The target is a putative transcriptional regulator from Synechococcus sp. PCC 7502.

Target sequence: MVTSHQSAKLIKELRYRLGMTQEQFAVQLGVTVSAVNRWENGKVQPSPLALRAMEYLANKDHAMADA

Starting nanobody, numbered sequentially along its chain: QVQLVESGGGLVQAGDSLRLSCAASGRTSRLFAMAWFRQAPGKEREFVAAIFLVTGDTYYADSVRGRFTISKDNAKNTVNLRMNSLKSEDTAIYYCAADYWLGSLNPDDPSSYRYWGQGTQVTVSS

Backbone model:
């Protein structure tokens, strides 16, 4: 089972991997910076749509590192 | 295309310490997490510890919390597991696992990890 706390660490790991500020990450995902901040502080779990967008970014980043 | 090689296993006595290492090679620059799992004969594979490779955030199974420490050395593409106060119940094959994402979103789920090492045996005699 995934909790808001487990999601927080995973989200932060992705953002740090991408080298983005919370604001840049929010723009990339089409959400507010406040939403990103709340996710990373474990206050709320991201929507399924937001999680899919993050997975897409992770896969894209991995594929581009291949080049 | 990541290869994982565990080392550091062996035979020790209860109360001893042991340090396992997992060396990652291949396309390692985008690895997201690395973890240790273990499997005793006749039992299911059990989560031990995990670490996120950029932030350094860690997770531990309750059975090892306070005794085992997972750490990373990004310069060497290695993850270490320092095991203190070993018990006979810690006897198992220890596997290193890694992935570019966590498929189940859960670091303690083996299905989250695509890449696995061959394992290293740890035997703790009483």
């Amino acid at each position: 089972m995934v909790t808001s706390h487990q999601s927080a660490k995973l989200i932060k790991e992705l953002r740090y991997r991408l080298g983005m500020t919370q604001e840049q990450f929010a723009v990339q995902l089409g959400v507010t910076v406040s939403a990103v901040n709340r996710w990373e502080n474990g206050k709320v779990q991201p929507s399924p749509l937001a999680l899919r967008a993050m997975e897409y970014l992770a896969n894209k980043d991995h594929a581009m590192a291949d080049a | 295309q990541v290869q994982l090689v565990e080392s550091g296993g062996g035979l020790v006595q209860a109360g001893d310490s042991l340090r396992l290492s997992c060396a990652a090679s291949g396309r390692t620059s985008r690895l997201f997490a690395m973890a240790w799992f273990r499997q005793a004969p006749g039992k299911e594979r059990e989560f031990v510890a995990a670490i996120f490779l950029v932030t350094g955030d860690t997770y531990y199974a309750d059975s090892v919390r306070g005794r085992f420490t997972i750490s990373k050395d990004n310069a060497k593409n290695t993850v270490n597991l320092r095991m203190n106060s070993l018990k006979s119940e810690d006897t198992a094959i220890y596997y290193c696992a890694a992935d570019y994402w966590l498929g189940s979103l859960n670091p303690d789920d083996p299905s989250s990890y695509r890449y696995w090492g061959q394992g290293t045996q740890v035997t703790v005699s009483s």

Nothing here was tested at the bench: every structure and every effect on binding is a model's prediction.

## Design 1: T55K

True or false: T55K would cost the binder some of its binding to the target. True, binding is predicted to drop.

The binder's T55, in CDR2, rests against K12, E13 and Y16 on a target helix and hydrogen-bonds to E13 through both backbone and side chain. With lysine there, the model cannot place the binder reliably. A positive charge might seem a good partner for E13, but lysine gives up threonine's compact shape and hydroxyl, and may be repelled by the target's K12. The starting sequence remains the incumbent, the best design so far.

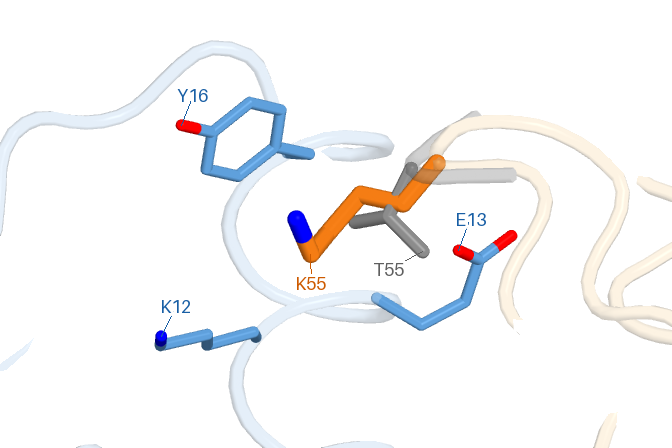
T55K beside the target's K12, E13 and Y16, with the old side chain in gray, the new one in orange and target residues in blue. Dashes in these pictures mark polar contacts in a single prediction; the text counts only contacts that most of the models share.

## Design 2: L31M

Does the L31M variant enhance binding to the target? No, predicted binding is essentially unaltered.

In CDR1, L31 reaches the target's R17 through a backbone hydrogen bond, whereas methionine only grazes it. The binder's S29 also loses its bond to R17, while its F32 picks up contact with R17 and its L105 with the target's L51. These shifts appear to cancel, and L31 stays.

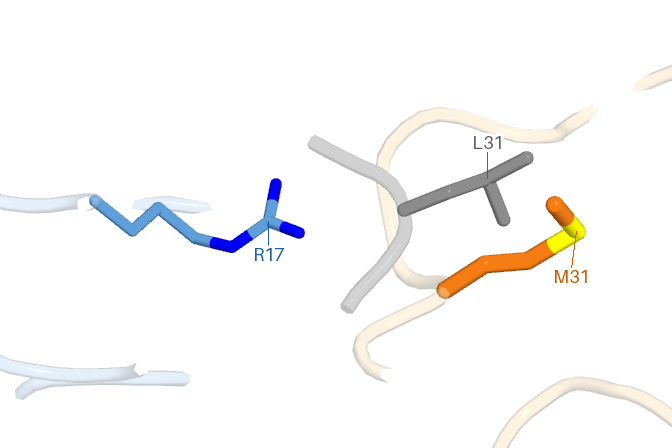
L31M next to the target's R17.

## Design 3: R30S+T55S

Does R30S+T55S show enhanced affinity over the incumbent? No, its predicted affinity is diminished.

The binder's R30, in CDR1, forms a salt bridge with the target's D61 and lies against R17, H62 and A65. Serine has neither the charge nor the reach for that job. At position 55 it keeps a hydroxyl but lacks the methyl group that may help threonine fit against the helix. No dependable pose emerges, and either mutation could be responsible. Both are dropped.

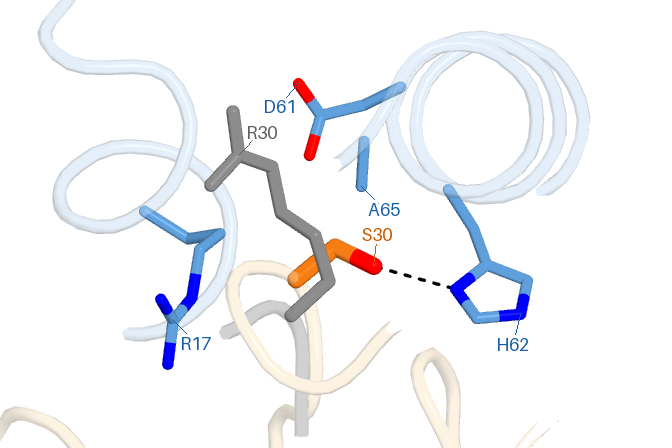
R30S with the target's R17, D61, H62 and A65.

## Design 4: N106W

In terms of predicted binding, is N106W an improvement or a regression? Neither; it performs on par with the incumbent.

The binder's N106, in CDR3, brushes M1, V2 and Q6 at the target's N-terminus. Tryptophan settles against them and hydrogen-bonds to the M1 backbone. The extra contact brings no evident gain, perhaps because a chain end is often too mobile to offer a firm hold. N106 is kept.

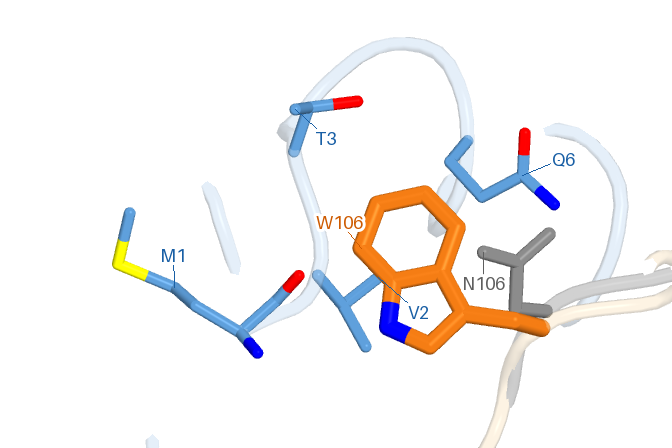
N106W near the target's M1, V2, T3 and Q6.

## Design 5: W101N

If the W101N variant were made, would it lose grip on the target? No, its grip is expected to stay about the same.

This is surprising, because W101 in CDR3 covers a largely hydrophobic patch of the target made of L10, L14, M54, E55 and A58, and asparagine makes no lasting contact. The binder's R27 and R30 also lose some packing. New contacts may compensate: the binder's F32 meets the target's R17, and its Y59 lies against the target's Q6 and bonds to that residue's backbone. With nothing gained overall, W101 stays.

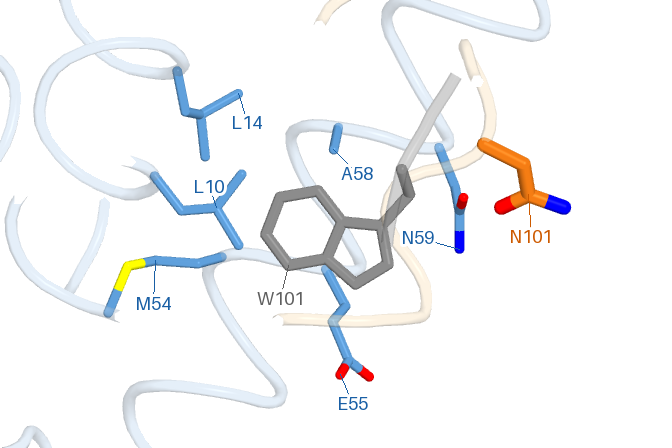
W101N and the target's L10, L14, M54, E55, A58 and N59.

## Design 6: F52L

True or false: F52L would cost the binder some of its binding. False; it is predicted to gain binding.

Leucine at this CDR2 position touches the same target residues as phenylalanine, K9, L10 and E13. The differences lie elsewhere. The binder's Y59 now meets the target's Q6 and bonds to its backbone, and the backbone of the binder's Y100 bonds to the target's R17, while CDR1 loosens its contact with R17. A smaller hydrophobic side chain may let the loops seat better on the helix. This design becomes the incumbent.

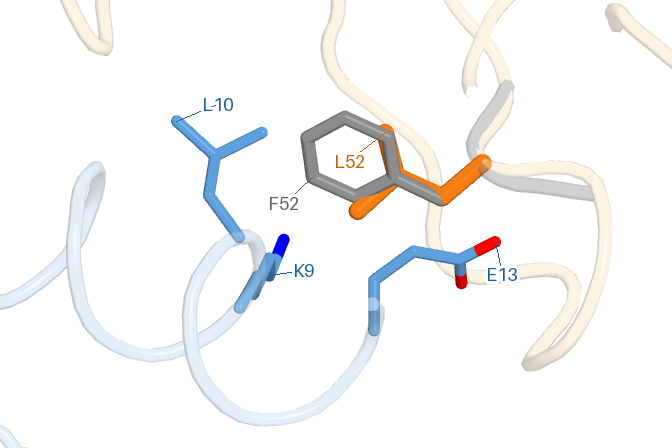
F52L against the target's K9, L10 and E13.

## Design 7: L53F+V54H

Does L53F+V54H enhance binding to the target? Yes, the model predicts that it does.

Position 53 in CDR2 bonds to the target's E13 through its backbone, before and after the change. Histidine at 54 keeps valine's backbone bond to E13 and its packing against E13, Y16 and R17, then adds a side-chain hydrogen bond to E13. The binder's R30 also regains contact with the target's R17 and H62. Another donor for the glutamate is a plausible explanation, though the mutations were not tried separately. Both are carried forward.

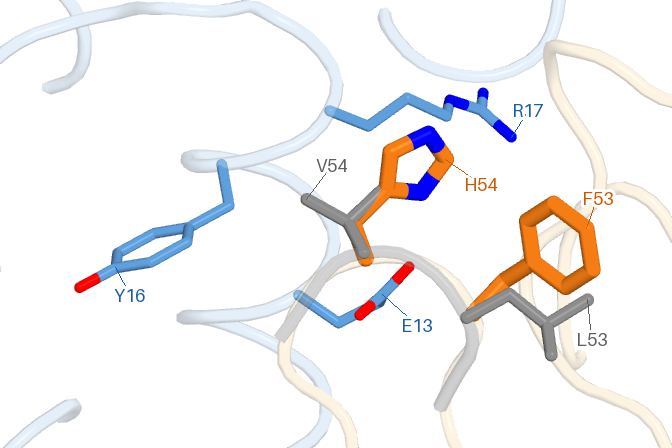
L53F+V54H with the target's E13, Y16 and R17.

## Design 8: F32W+L52T

Does F32W+L52T show enhanced affinity over the incumbent? No, predicted affinity is greatly diminished.

The binder's F32, in CDR1, sits on the target's L10, E13 and L14, and its L52 shares the same stretch of helix. The variant has no trustworthy pose. Tryptophan may crowd this surface, and the shorter, polar threonine may cover the target's L10 poorly, but the two effects cannot be separated. The incumbent stands.

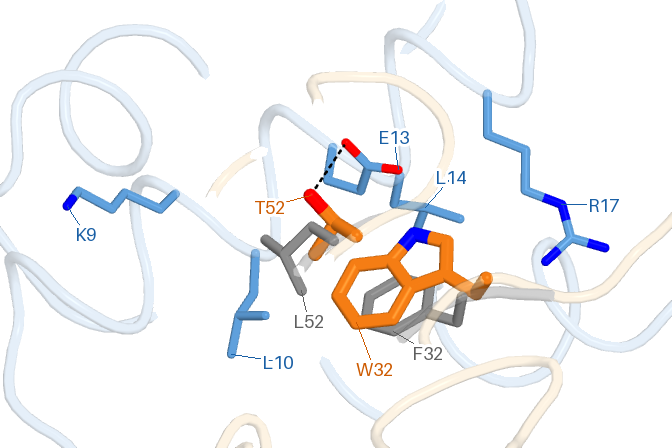
F32W+L52T beside the target's K9, L10, E13, L14 and R17.

## Design 9: R27K+L52R+H54Y+D57I

Is R27K+L52R+H54Y+D57I an improvement or a regression in predicted binding? A large regression.

In the incumbent, CDR1's R27 forms a salt bridge with the target's D66 and hydrogen-bonds to H62, a combination lysine may struggle to match. In CDR2, L52R puts a positive charge near the target's K9, D57I removes a negative one beside it, and H54Y replaces a hydrogen-bond partner of E13 with a larger ring. Any of these could explain why the model finds no convincing placement. None is kept.

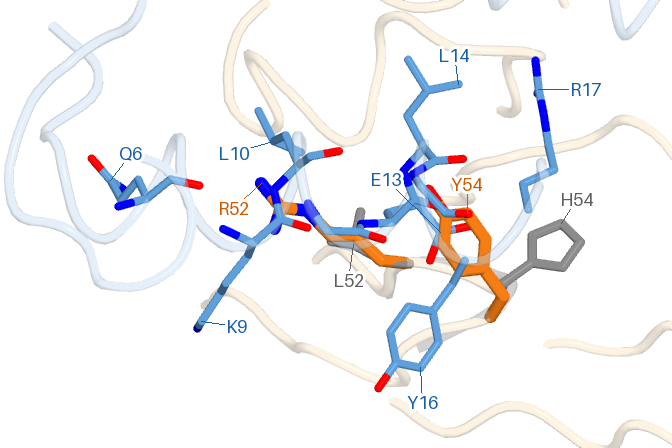
H54Y and L52R, with the variant laid onto the earlier design's pose, near target residues including K9, L10, E13, Y16 and R17.

## Design 10: Y100L

Would the Y100L variant lose grip on the target? Yes, its grip is predicted to loosen.

Like tyrosine, leucine at this CDR3 position touches the target's H62 and bonds to R17 through its backbone. The visible loss is elsewhere, in the bond from the binder's R27 to the H62 backbone. The contacts explain little, although a flat aromatic ring may suit the target's histidine better than leucine does. Y100 stays.

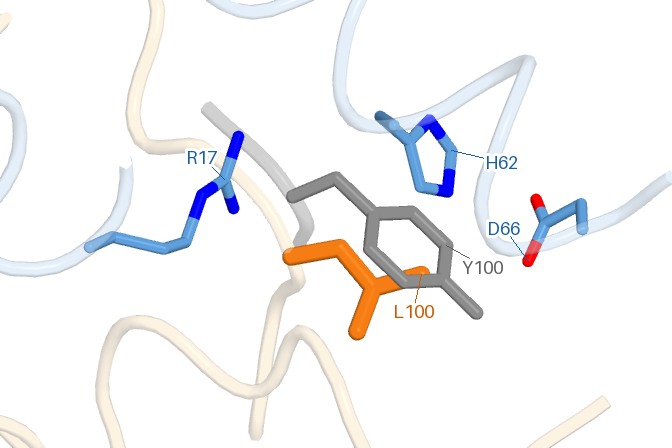
Y100L with the target's R17, H62 and D66.

## Design 11: R30L+L52I+T55L+Y100R

True or false: R30L+L52I+T55L+Y100R would cost the binder some of its binding. True, and the predicted loss is large.

The binder's position in the complex becomes uncertain. R30L removes the charge that pairs with the target's D61, and T55L removes the hydroxyl that bonds to E13. Y100R brings a positive charge near the target's R17, while L52I changes the shape that rests on K9, L10 and E13. No single mutation can be blamed, and all are discarded.

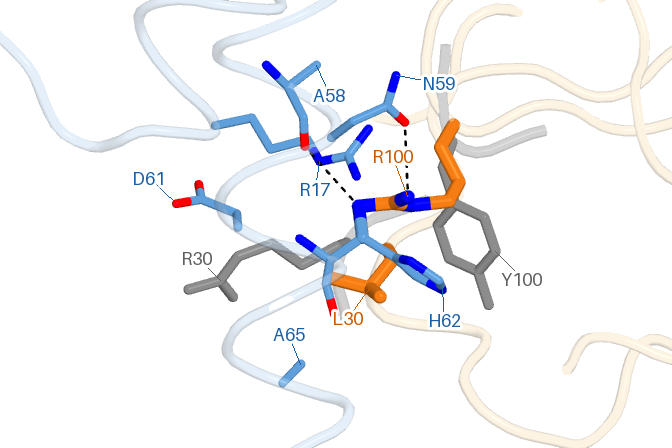
R30L and Y100R near the target's R17, A58, N59, D61, H62 and A65.

## Design 12: L102I

Does the L102I variant enhance binding? Yes, it is predicted to.

In the incumbent, CDR3's L102 only skims the target's L10, whereas isoleucine makes proper contact with it. The two side chains are the same size and similarly hydrophobic, so the benefit probably comes from shape, with branching closer to the backbone placing carbon where L10 can meet it. This design takes over as the incumbent.

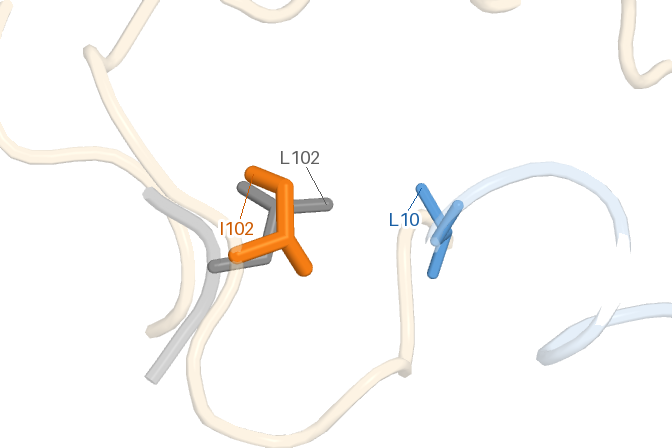
L102I beside the target's L10.

## Design 13: F32L+G103P+S112N+Y113W

Does F32L+G103P+S112N+Y113W show enhanced affinity over the incumbent? Yes, its computed affinity is enhanced.

Leucine at 32 keeps contact with the target's E13, leaves L10 and L14, and picks up R17. The CDR3 positions 103, 112 and 113 have no sustained target contact before or after. Their loop nevertheless gains ground, with L105 reaching the target's I11 and P107 reaching L10. Proline at 103 may stiffen CDR3, or the smaller residue at 32 may make room. The credit belongs to the set, and all four are carried forward.

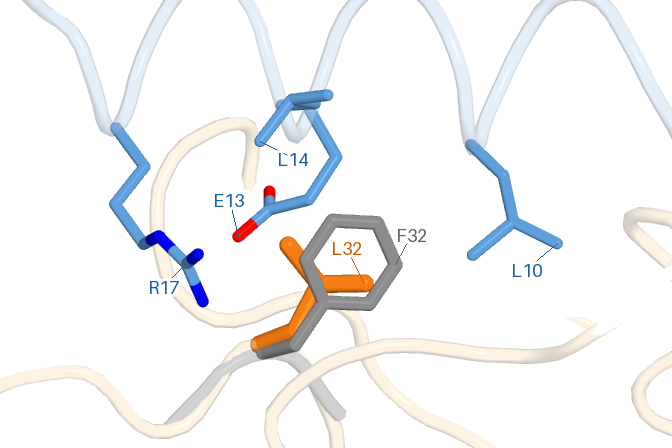
F32L with the target's L10, E13, L14 and R17.

## Design 14: L105F

For predicted binding, is L105F an improvement or a regression? A severe regression.

The binder's L105 nestles among the target's S7, L10, I11 and L51. Phenylalanine touches these too and extends to P46 and M54, but the binder's P107 comes away from L10. The ring may be too bulky for this hydrophobic site and push CDR3 out of position, so touching more of the target need not mean fitting it better. L105 is retained.

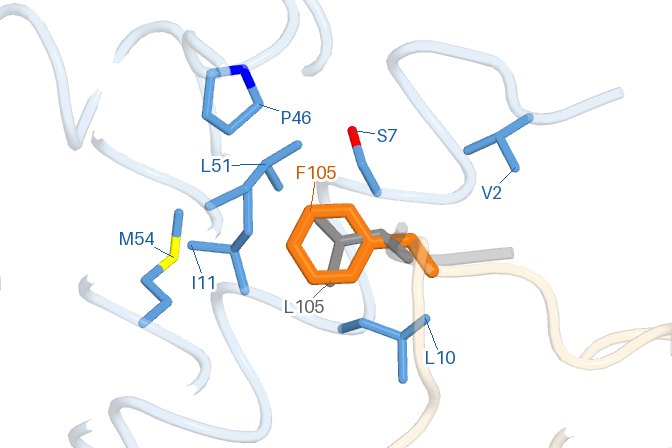
L105F among the target's V2, S7, L10, I11, P46, L51 and M54.

## Design 15: F53L+Y59D

If F53L+Y59D were made, would it lose grip on the target? Yes, its modelled grip loosens sharply.

Returning position 53 to leucine preserves the backbone bond to the target's E13. The larger visible change is at 59 in CDR2, where tyrosine lies across the target's Q6, K9 and L10 and bonds to the Q6 backbone, while aspartate hardly reaches Q6. The binder's H54 also leaves the target's Y16, although its L32 gains L14. Losing the tyrosine's reach is the likelier cause, but it is not isolated here. Neither mutation is kept.

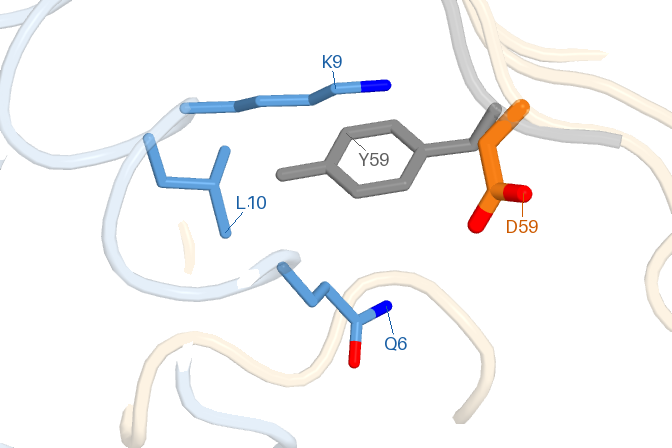
Y59D near the target's Q6, K9 and L10.

## Design 16: T58D

True or false: T58D would cost the binder some of its binding. False; binding is predicted to be retained.

Position 58 in CDR2 bonds to the target's K9 through its backbone, which aspartate does just as threonine does. The new charge forms no salt bridge, so the side chain seems to matter little in this swap. The incumbent keeps T58.

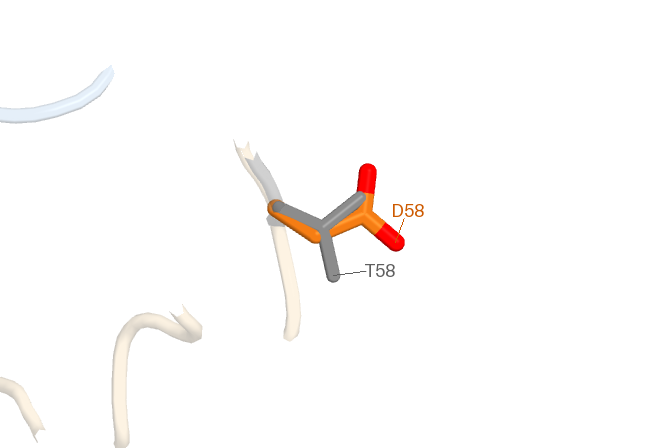
T58D, with no target residue close enough to be drawn.

## Design 17: Y100T+I102F

Does Y100T+I102F enhance binding? No, it greatly reduces predicted binding.

Threonine at 100 keeps the backbone bond to the target's R17 but no longer reaches H62. Phenylalanine at 102 still touches the target's L10, yet the binder's Y59 and P107 both lose contact with that leucine. A bulky ring may be displacing its neighbors while the smaller threonine leaves a gap, though their shares are unknown. The incumbent is unchanged.

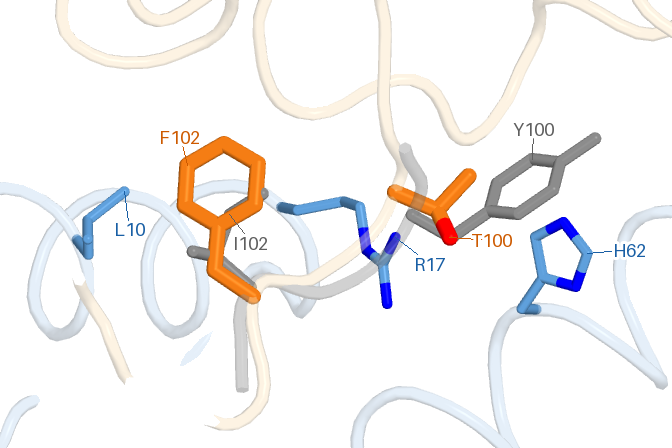
Y100T+I102F with the target's L10, R17 and H62.

## Design 18: Y59V+Y100E

Does Y59V+Y100E show enhanced affinity over the incumbent? No, predicted affinity falls steeply.

Valine at 59 still touches the target's Q6, but loses K9, L10 and the hydrogen bond. Glutamate at 100 has no stable target contact, even though the oppositely charged R17 was tyrosine's partner. The binder's R30 also loses its salt bridge to D61, its bond to R17 and its contact with A65. A new bond from the binder's D108 to the target's M1 backbone evidently does not make up for this, and both tyrosines stay.

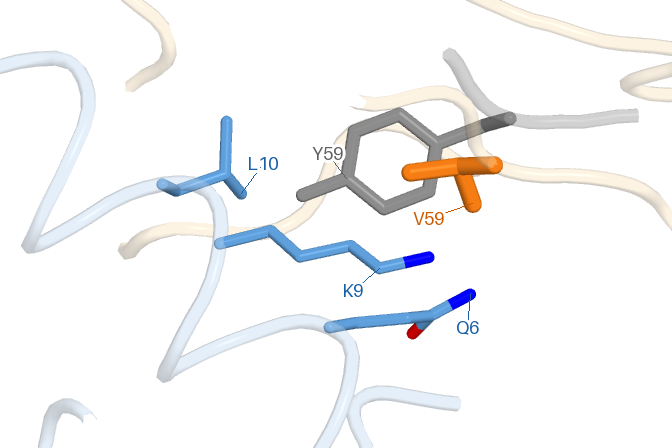
Y59V beside the target's Q6, K9 and L10.

## The best design overall

Design 13 is the final incumbent. It carries F32L+F52L+L53F+V54H+L102I+G103P+S112N+Y113W, has a confidently modelled interface, and is predicted to bind far better than the starting nanobody.

Final sequence: QVQLVESGGGLVQAGDSLRLSCAASGRTSRLLAMAWFRQAPGKEREFVAAILFHTGDTYYADSVRGRFTISKDNAKNTVNLRMNSLKSEDTAIYYCAADYWIPSLNPDDPSNWRYWGQGTQVTVSS

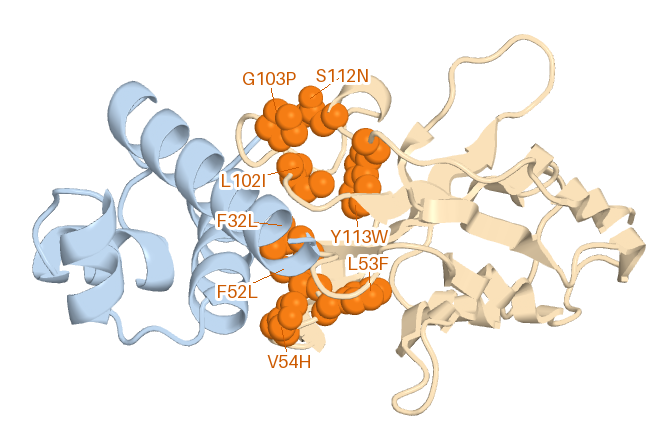
The final complex, with the target in pale blue, the binder in pale orange and the side chains that differ from the start as orange spheres.

## What this target wants

The predictions favor a binder centered on the target helix running from Q6 to R17. The target's E13 takes hydrogen bonds from the backbone of binder positions 53 to 55 and from the side chains of H54 and T55, so compact donors suit this spot. Around the target's L10 and I11, the model prefers medium-sized aliphatic side chains: leucine at binder positions 52 and 105, and isoleucine at 102. Leucine at 32 fits this pattern, although it arrived with other mutations.

Tyrosine is favored at binder position 59, spanning the target's Q6, K9 and L10, and at 100, against H62. The binder's R27 and R30 supply salt bridges to the target's D66 and D61. Every design that replaced one of these residues fared worse, though only position 100 was changed alone.

The predictions argue against lysine at binder position 55, phenylalanine at 105 and, less directly, extra bulk at 32 or 102. Single swaps at 31, 58, 101 and 106 made little difference, even when they added or removed a good deal of contact. What the model rewards is a close fit along the helix, with its hydrogen bonds intact.